# Mutating a minibinder against acetyltransferase YpeA

Target, acetyltransferase YpeA from Betaproteobacteria (possibly one domain of it): MRLPTYLHPIHESDHSKLIKLWAAAGCIEVRQTETPEMLAKFLKRNPGCNYAAYAGTRLIGALLAGHDGWRGYLYHMAIKPDYRGRGLGTQLVNAAVGGIRQDGVAIIHCLVKRDNQIAQQFWDACGFESRNELLDYTLRLRPQKLMVQD

Starting minibinder, 91 residues: DEEDLEVDEDEDDSEDGLKHGLDVFKHQALEFKKMVDSGSVNVDKVLETLAKMYQAKEKTKPPSFFKGMEEILYSIFPEHRGSLERRMRRR

Modelled complex:
Amino acid sequence: MRLPTYLHPIHESDHSKLIKLWAAAGCIEVRQTETPEMLAKFLKRNPGCNYAAYAGTRLIGALLAGHDGWRGYLYHMAIKPDYRGRGLGTQLVNAAVGGIRQDGVAIIHCLVKRDNQIAQQFWDACGFESRNELLDYTLRLRPQKLMVQD
Amino acid sequence: DEEDLEVDEDEDDSEDGLKHGLDVFKHQALEFKKMVDSGSVNVDKVLETLAKMYQAKEKTKPPSFFKGMEEILYSIFPEHRGSLERRMRRR
Repeated sequence: MRLPTYLHPIHESDHSKLIKLWAAAGCIEVRQTETPEMLAKFLKRNPGCNYAAYAGTRLIGALLAGHDGWRGYLYHMAIKPDYRGRGLGTQLVNAAVGGIRQDGVAIIHCLVKRDNQIAQQFWDACGFESRNELLDYTLRLRPQKLMVQD
Repeated sequence: DEEDLEVDEDEDDSEDGLKHGLDVFKHQALEFKKMVDSGSVNVDKVLETLAKMYQAKEKTKPPSFFKGMEEILYSIFPEHRGSLERRMRRR
């Protein structure tokens, strides 16, 4: 019998599972500053926005989501390869968008690498639009070493 | 004819991690209940699958965790308590 898939809120105890999920995705840059403590703080500030996808009790996908009351942001969308193509990505986005919308935020952003056409097509299908009139300016307040290399 | 059952190797055995693990298990059991109620799956197969998930955790979790699993299953499948008890004790 095939185990059902479903969404469940992320808990701070999921940190190591999330790190492994993201490392295996190969396209997600996880920084060493993304500690269990920072995840817990992020989840506490963003109740109702953060979901993982499960098959049985195994975490097989996730999307981080938050807002500052002004704009929302999505981070680290990942689904294990064997579970792609089942609509789980859309379900994760809908849950995150629903949580951010519930808090009255009207605009949500995500960043997609220029060479990731699959992700670009996914976000287009979810109704996101690319914006070519802006540049992303980034200031690094601390050294940003990746948690996983190679 | 057994389903693919995967043991979650990255378990958190802190009090909060065990509570979260039970919440996830409860969600799983409720999803199975929906499938049984809709006629999508045979109840005996669901009970066997849930019992195997219980047995997989019994070697890696404290007694409070698998007692919590039992309470969840009996709450969701009250008419099948006897069958669940037998299956969970088996091998």

In the starting model, the binder's first helix lies across the target's strand residues Tyr6, His8 and Tyr54, reaching Pro4 at one end and His11 and Asp14 at the other. The target's Gly56–Thr57 loop borders this patch, and its Met1 meets both the first and second binder helices. An acidic binder loop pairs with the target's Lys17, Lys20 and Arg58.

All structures and effects on binding here are computational predictions, not measurements. Each round mutates the reference, meaning the best design so far.

## Round 1: glutamate 31 to proline

The proline variant seems, in prediction, to bind far less strongly than the reference. Binder Glu31 rests against the target's Pro4 and Tyr6, whereas the variant cannot be placed reliably. Proline lacks the backbone NH that a helix needs, so it probably distorts the first helix.

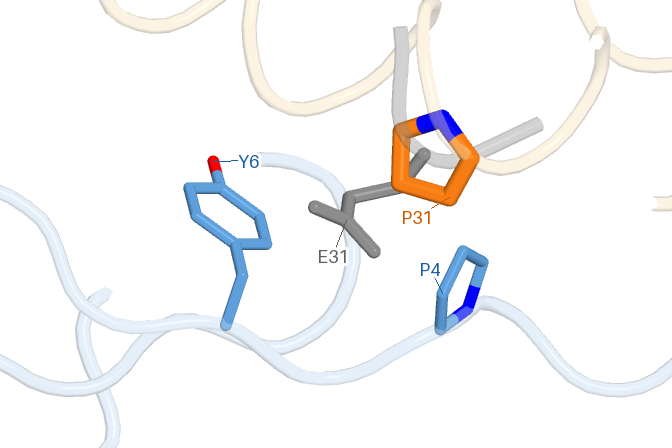
Glutamate 31 to proline, with the old side chain gray, the new one orange, and target Pro4 and Tyr6 blue. Here and below, any dashes link polar atoms that lie close in one sampled model; only those that persist from model to model count as bonds in the text.

## Round 2: histidine 20 to serine

Checked in silico, this mutation looks like a large downgrade. Binder His20 lies against the target's His11 and hydrogen-bonds to its Asp14. With serine, no dependable binding pose emerges, plausibly because the side chain is too short to replace those contacts.

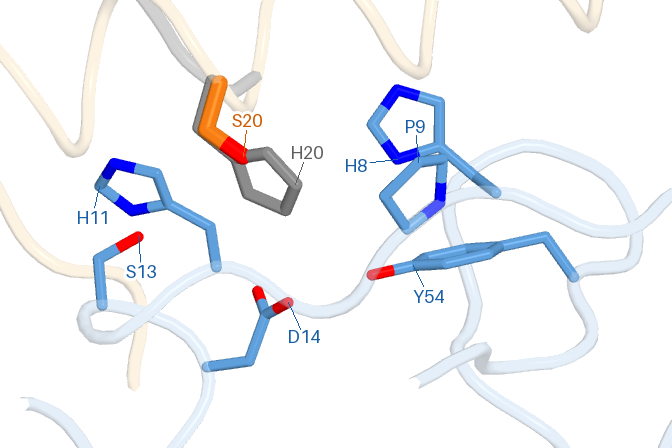
Histidine 20 to serine, with target residues including His11 and Asp14.

## Round 3: methionine 53 to serine

Introducing serine is predicted to lower binding sharply. Met53, in the binder's second helix, only grazes the target's Thr57, yet the variant's placement becomes uncertain. That contact hardly explains the loss; methionine may instead support the binder's own helix packing.

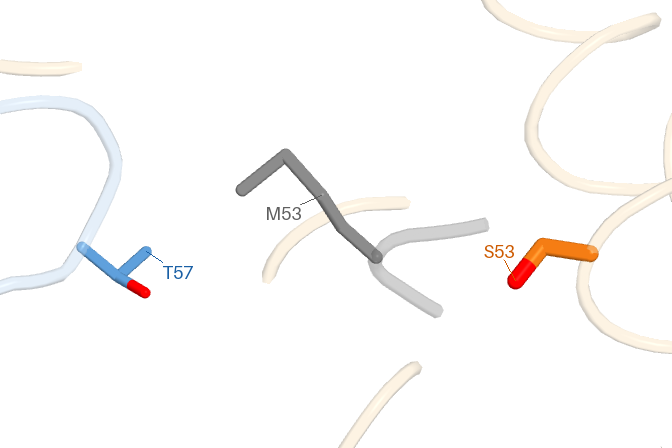
Methionine 53 to serine, overlaid on the earlier pose beside target Thr57.

## Round 4: phenylalanine 32 to tyrosine

The predicted outcome is a large gain in binding, and the variant becomes the reference. In the binder's first helix, Phe32 contacts the target's Met1, Leu3 and Pro4. Tyr32 keeps Met1 and Pro4, while binder Gln28 gains contact with target Thr57. A ring with a polar tip may suit this edge of the site, though the contacts do not explain so large a gain.

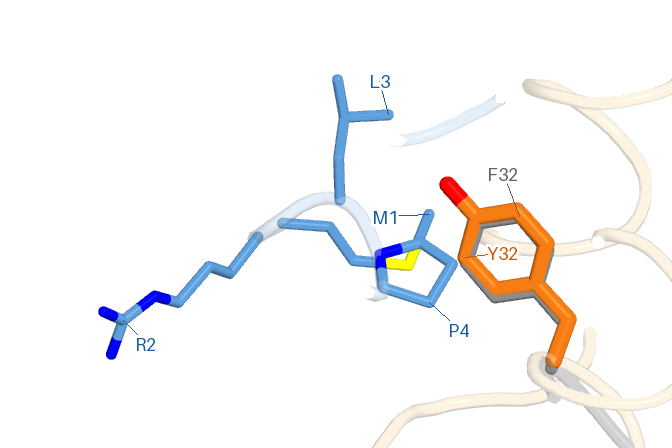
Phenylalanine 32 to tyrosine, with target Met1 through Pro4.

## Round 5: aspartate 16 to tyrosine and histidine 20 to phenylalanine

Basically, this pair pushes predicted binding far downward. In the reference, binder Asp16 sits near the target's similarly charged Glu12, and binder His20 bonds to target Asp14. The variant has no trustworthy pose. Phenylalanine cannot make that hydrogen bond, which is a plausible cause, but Tyr16 may also contribute.

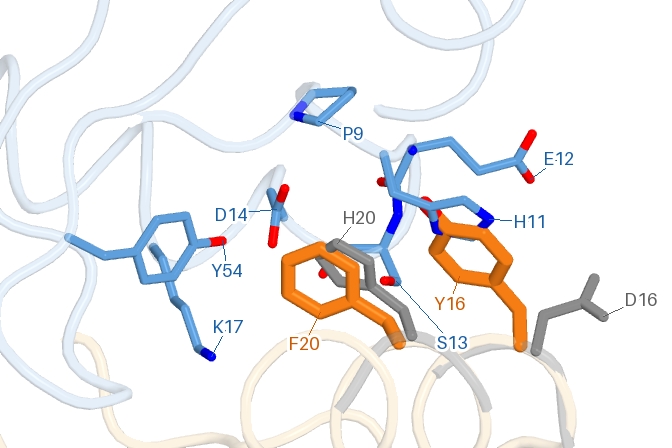
Aspartate 16 to tyrosine and histidine 20 to phenylalanine, overlaid on the earlier pose near target His11, Glu12 and Asp14.

## Round 6: phenylalanine 25 to tyrosine and lysine 45 to arginine

It seems from the model that this variant binds far less strongly than the reference. Phe25 in the binder's first helix sits against target Thr57, which Tyr25 only brushes. In the second helix, Lys45 and Arg45 both touch target Met1. The added hydroxyl may fit poorly, but neither mutation is tested alone.

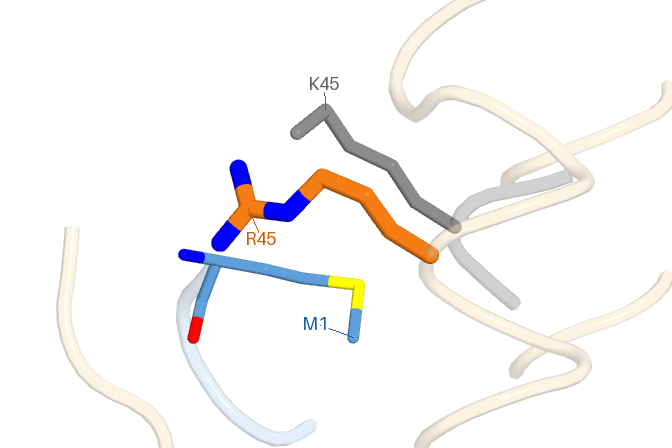
Lysine 45 to arginine, with target Met1.

## Round 7: aspartate 16 to serine and lysine 45 to aspartate

Checked in silico, this pair looks like an upgrade, and both mutations enter the reference. Binder Ser16 removes the negative charge near target Glu12 and forms a hydrogen bond to target His11. Binder Asp45 touches target Met1 as lysine does. Relief of repulsion is a reasonable explanation, although the credit cannot be divided.

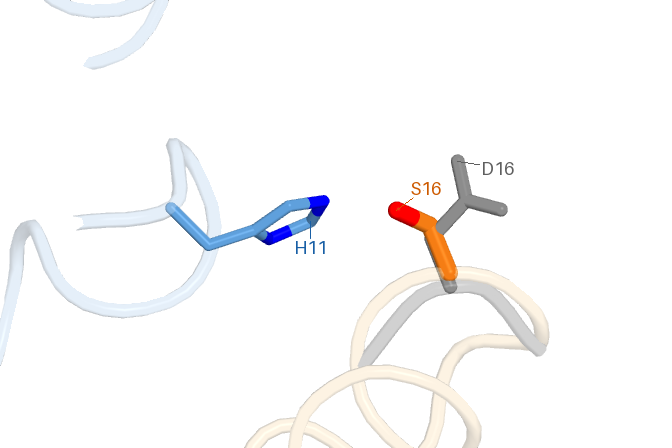
Aspartate 16 to serine, with target His11.

## Round 8: glutamine 28 to histidine

Introducing histidine is expected to raise binding, and the mutation is carried forward. Gln28, in the binder's first helix, contacts the target's Tyr6, Gly56 and Thr57 and hydrogen-bonds to the Thr57 backbone. His28 gives up that bond but touches all three and adds Pro4. Binder Met53 also settles against Thr57, while Ser16 loses its bond to target His11. The ring's broader packing appears to outweigh the lost bonds.

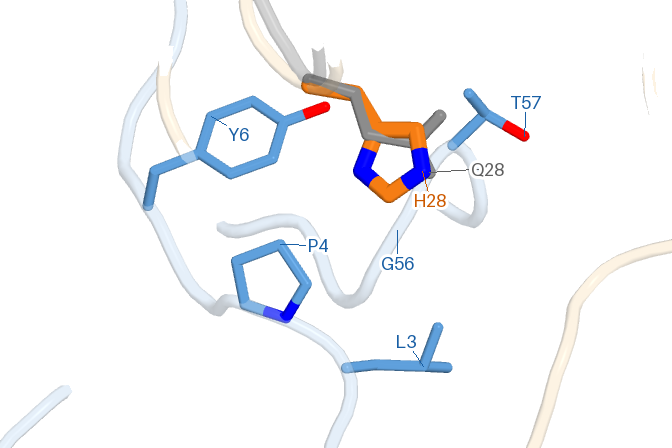
Glutamine 28 to histidine, with target Leu3, Pro4, Tyr6, Gly56 and Thr57.

## Round 9: histidine 20 to arginine

The computed outcome is a large loss of binding. Like histidine, binder Arg20 touches target His11, and it makes a salt bridge to Asp14 and hydrogen bonds to Tyr54 and the Pro9 backbone. Binder Asp23 also gains a bond to target His8. However, binder Glu11, Asp12 and Val24 lose their respective interactions with target Lys17, Ser13 and His8. The longer side chain may win local contacts at the expense of the wider fit.

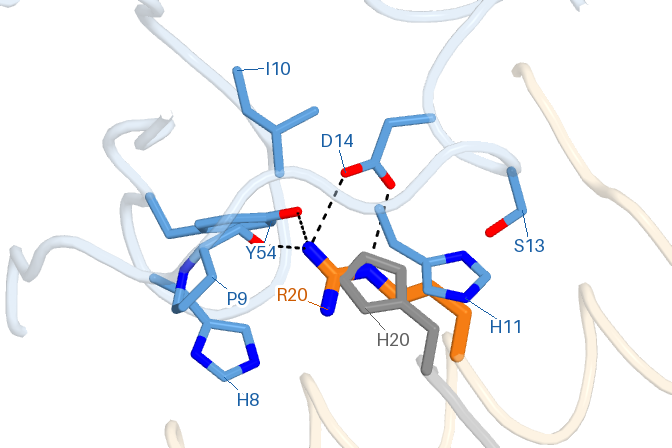
Histidine 20 to arginine, with target residues including Pro9, His11, Asp14 and Tyr54.

## Round 10: glutamate 3 to isoleucine

Basically, predicted binding goes nowhere, so the reference stands. Glu3 in the binder's loop skims target Leu3, and Ile3 finds no lasting partner. Binder Asp10 gains contact with target Ser16, and the binder's own Ser16 bonds to target His11 again, without evident benefit.

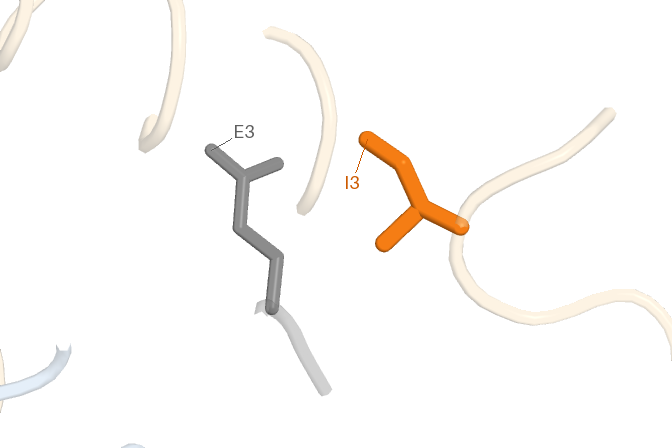
Glutamate 3 to isoleucine, with the old binder overlaid on the new pose and no target residue near enough to draw.

## Round 11: valine 24 to leucine

The leucine variant seems to bind far less strongly than the reference in the model. Either residue, in the binder's first helix, makes a backbone hydrogen bond to target Tyr6 and nestles against His8, Tyr54 and Thr57. With leucine, though, binder His27 loses its bond to target His8, and binder His28 and Asp45 lose contact with target Thr57 and Met1. The extra bulk probably shifts how the helix sits.

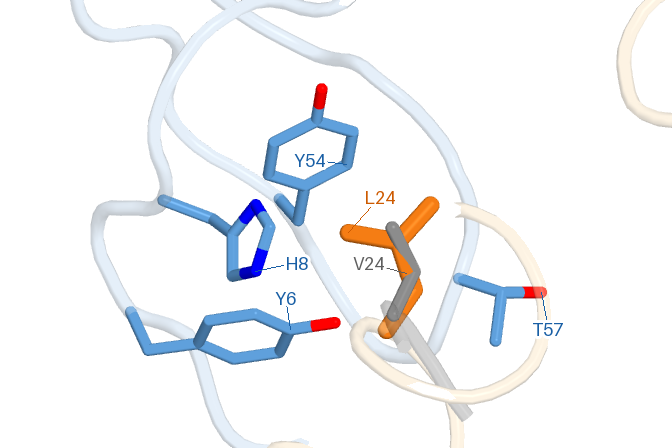
Valine 24 to leucine, with target Tyr6, His8, Tyr54 and Thr57.

## Round 12: glutamate 6 to lysine

Checked in silico, this charge reversal looks like a wash and is not kept. Binder Glu6 forms a salt bridge with target Arg58, while Lys6 has no persistent contact. The bridge apparently contributes little, perhaps because the loop is flexible and exposed to water.

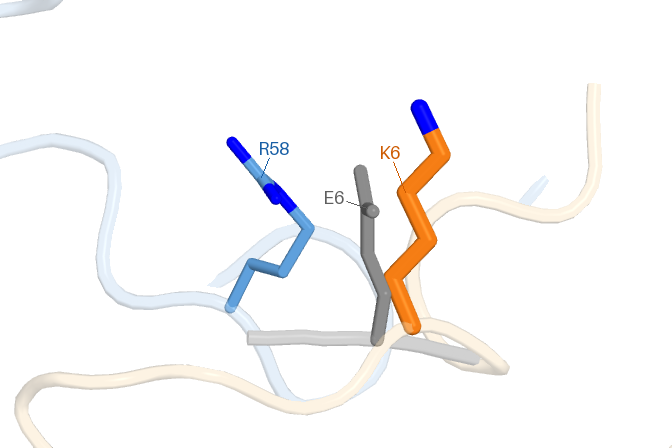
Glutamate 6 to lysine, with target Arg58.

## Round 13: glutamate 6 to lysine and histidine 27 to glutamine

Introducing both is predicted to lower binding. His27, in the binder's first helix, lies against target Tyr6 and His8 and hydrogen-bonds to His8; Gln27 keeps only Tyr6. The bridge to target Arg58 goes again, and binder Asp10 loses contact with target Lys17. Since Lys6 alone is neutral, Gln27 is the likely cause.

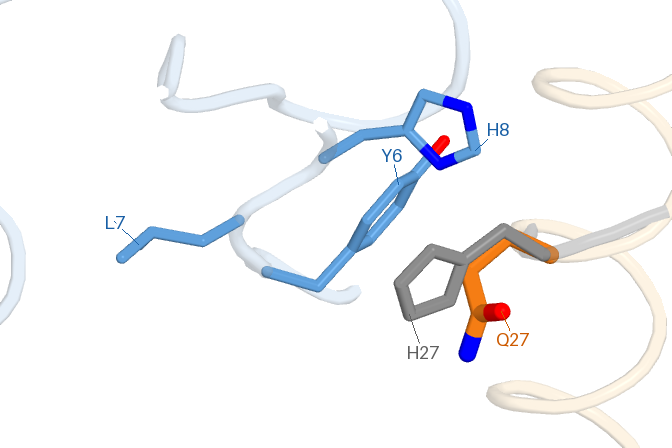
Histidine 27 to glutamine, with target Tyr6, Leu7 and His8.

## Round 14: valine 7 to proline

The modelled outcome is no real change in binding, and the reference stays. Neither residue holds a contact with the target, though binder Ser16 regains its bond to target His11. This loop position presumably accommodates proline more easily than helical position 31 does.

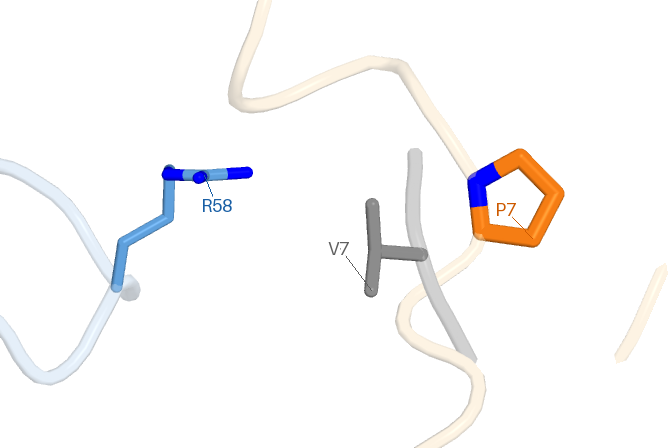
Valine 7 to proline, with target Arg58.

## Round 15: threonine 49 to alanine

Basically, alanine leaves predicted binding where it is and is not adopted. Thr49 in the binder's second helix leans on target Met1, which Ala49 scarcely reaches, suggesting that this contact is dispensable. The bond from binder Ser16 to target His11 reappears here too.

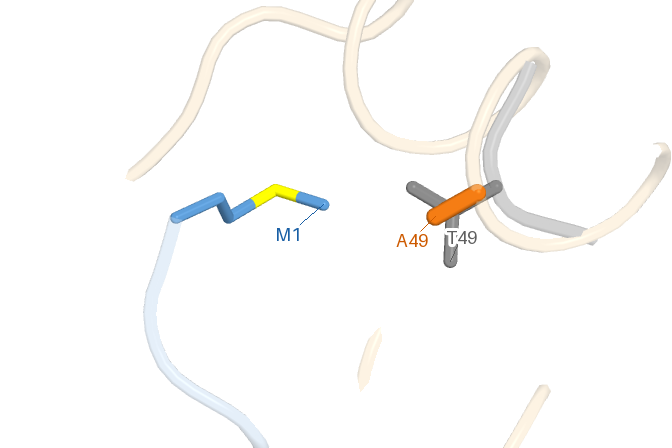
Threonine 49 to alanine, with target Met1.

## The final design

The best design is the round 8 reference, carrying Ser16, His28, Tyr32 and Asp45. It is predicted to bind far better than the start, with a confidently modelled interface.

Final sequence: DEEDLEVDEDEDDSESGLKHGLDVFKHHALEYKKMVDSGSVNVDDVLETLAKMYQAKEKTKPPSFFKGMEEILYSIFPEHRGSLERRMRRR

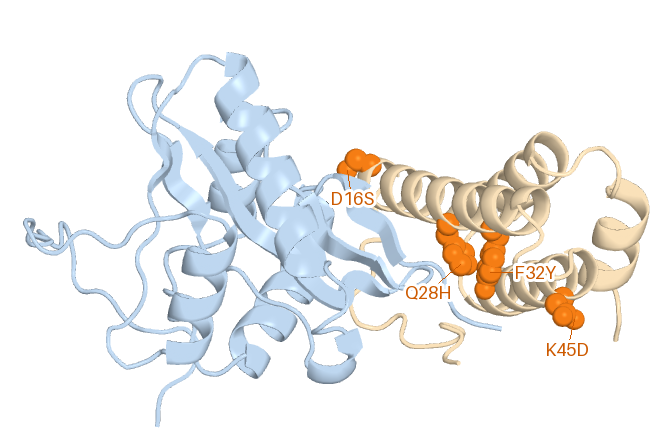
The final complex, with the target pale blue, the binder pale orange and the mutated side chains as orange spheres.

## What this target wants from a binder

The predictions favor a helix fitted closely over the target's Tyr6 and His8. On the binder, they favor histidine at 20 for target His11 and Asp14, compact valine at 24, and histidine at 27 for target His8. Rings with polar groups do well at 28 and 32, where histidine and tyrosine both reach target Pro4. Met53 is worth keeping, as is probably Phe25, and Ser16 and Asp45 are favored as a pair.

The models disfavor proline at helical position 31, leucine's extra bulk at 24, serine at 53 and every tested variant that replaces His20, even one that adds hydrogen bonds. Binder positions 3, 6, 7 and 49 tolerate the mutations tried but offer no predicted gain.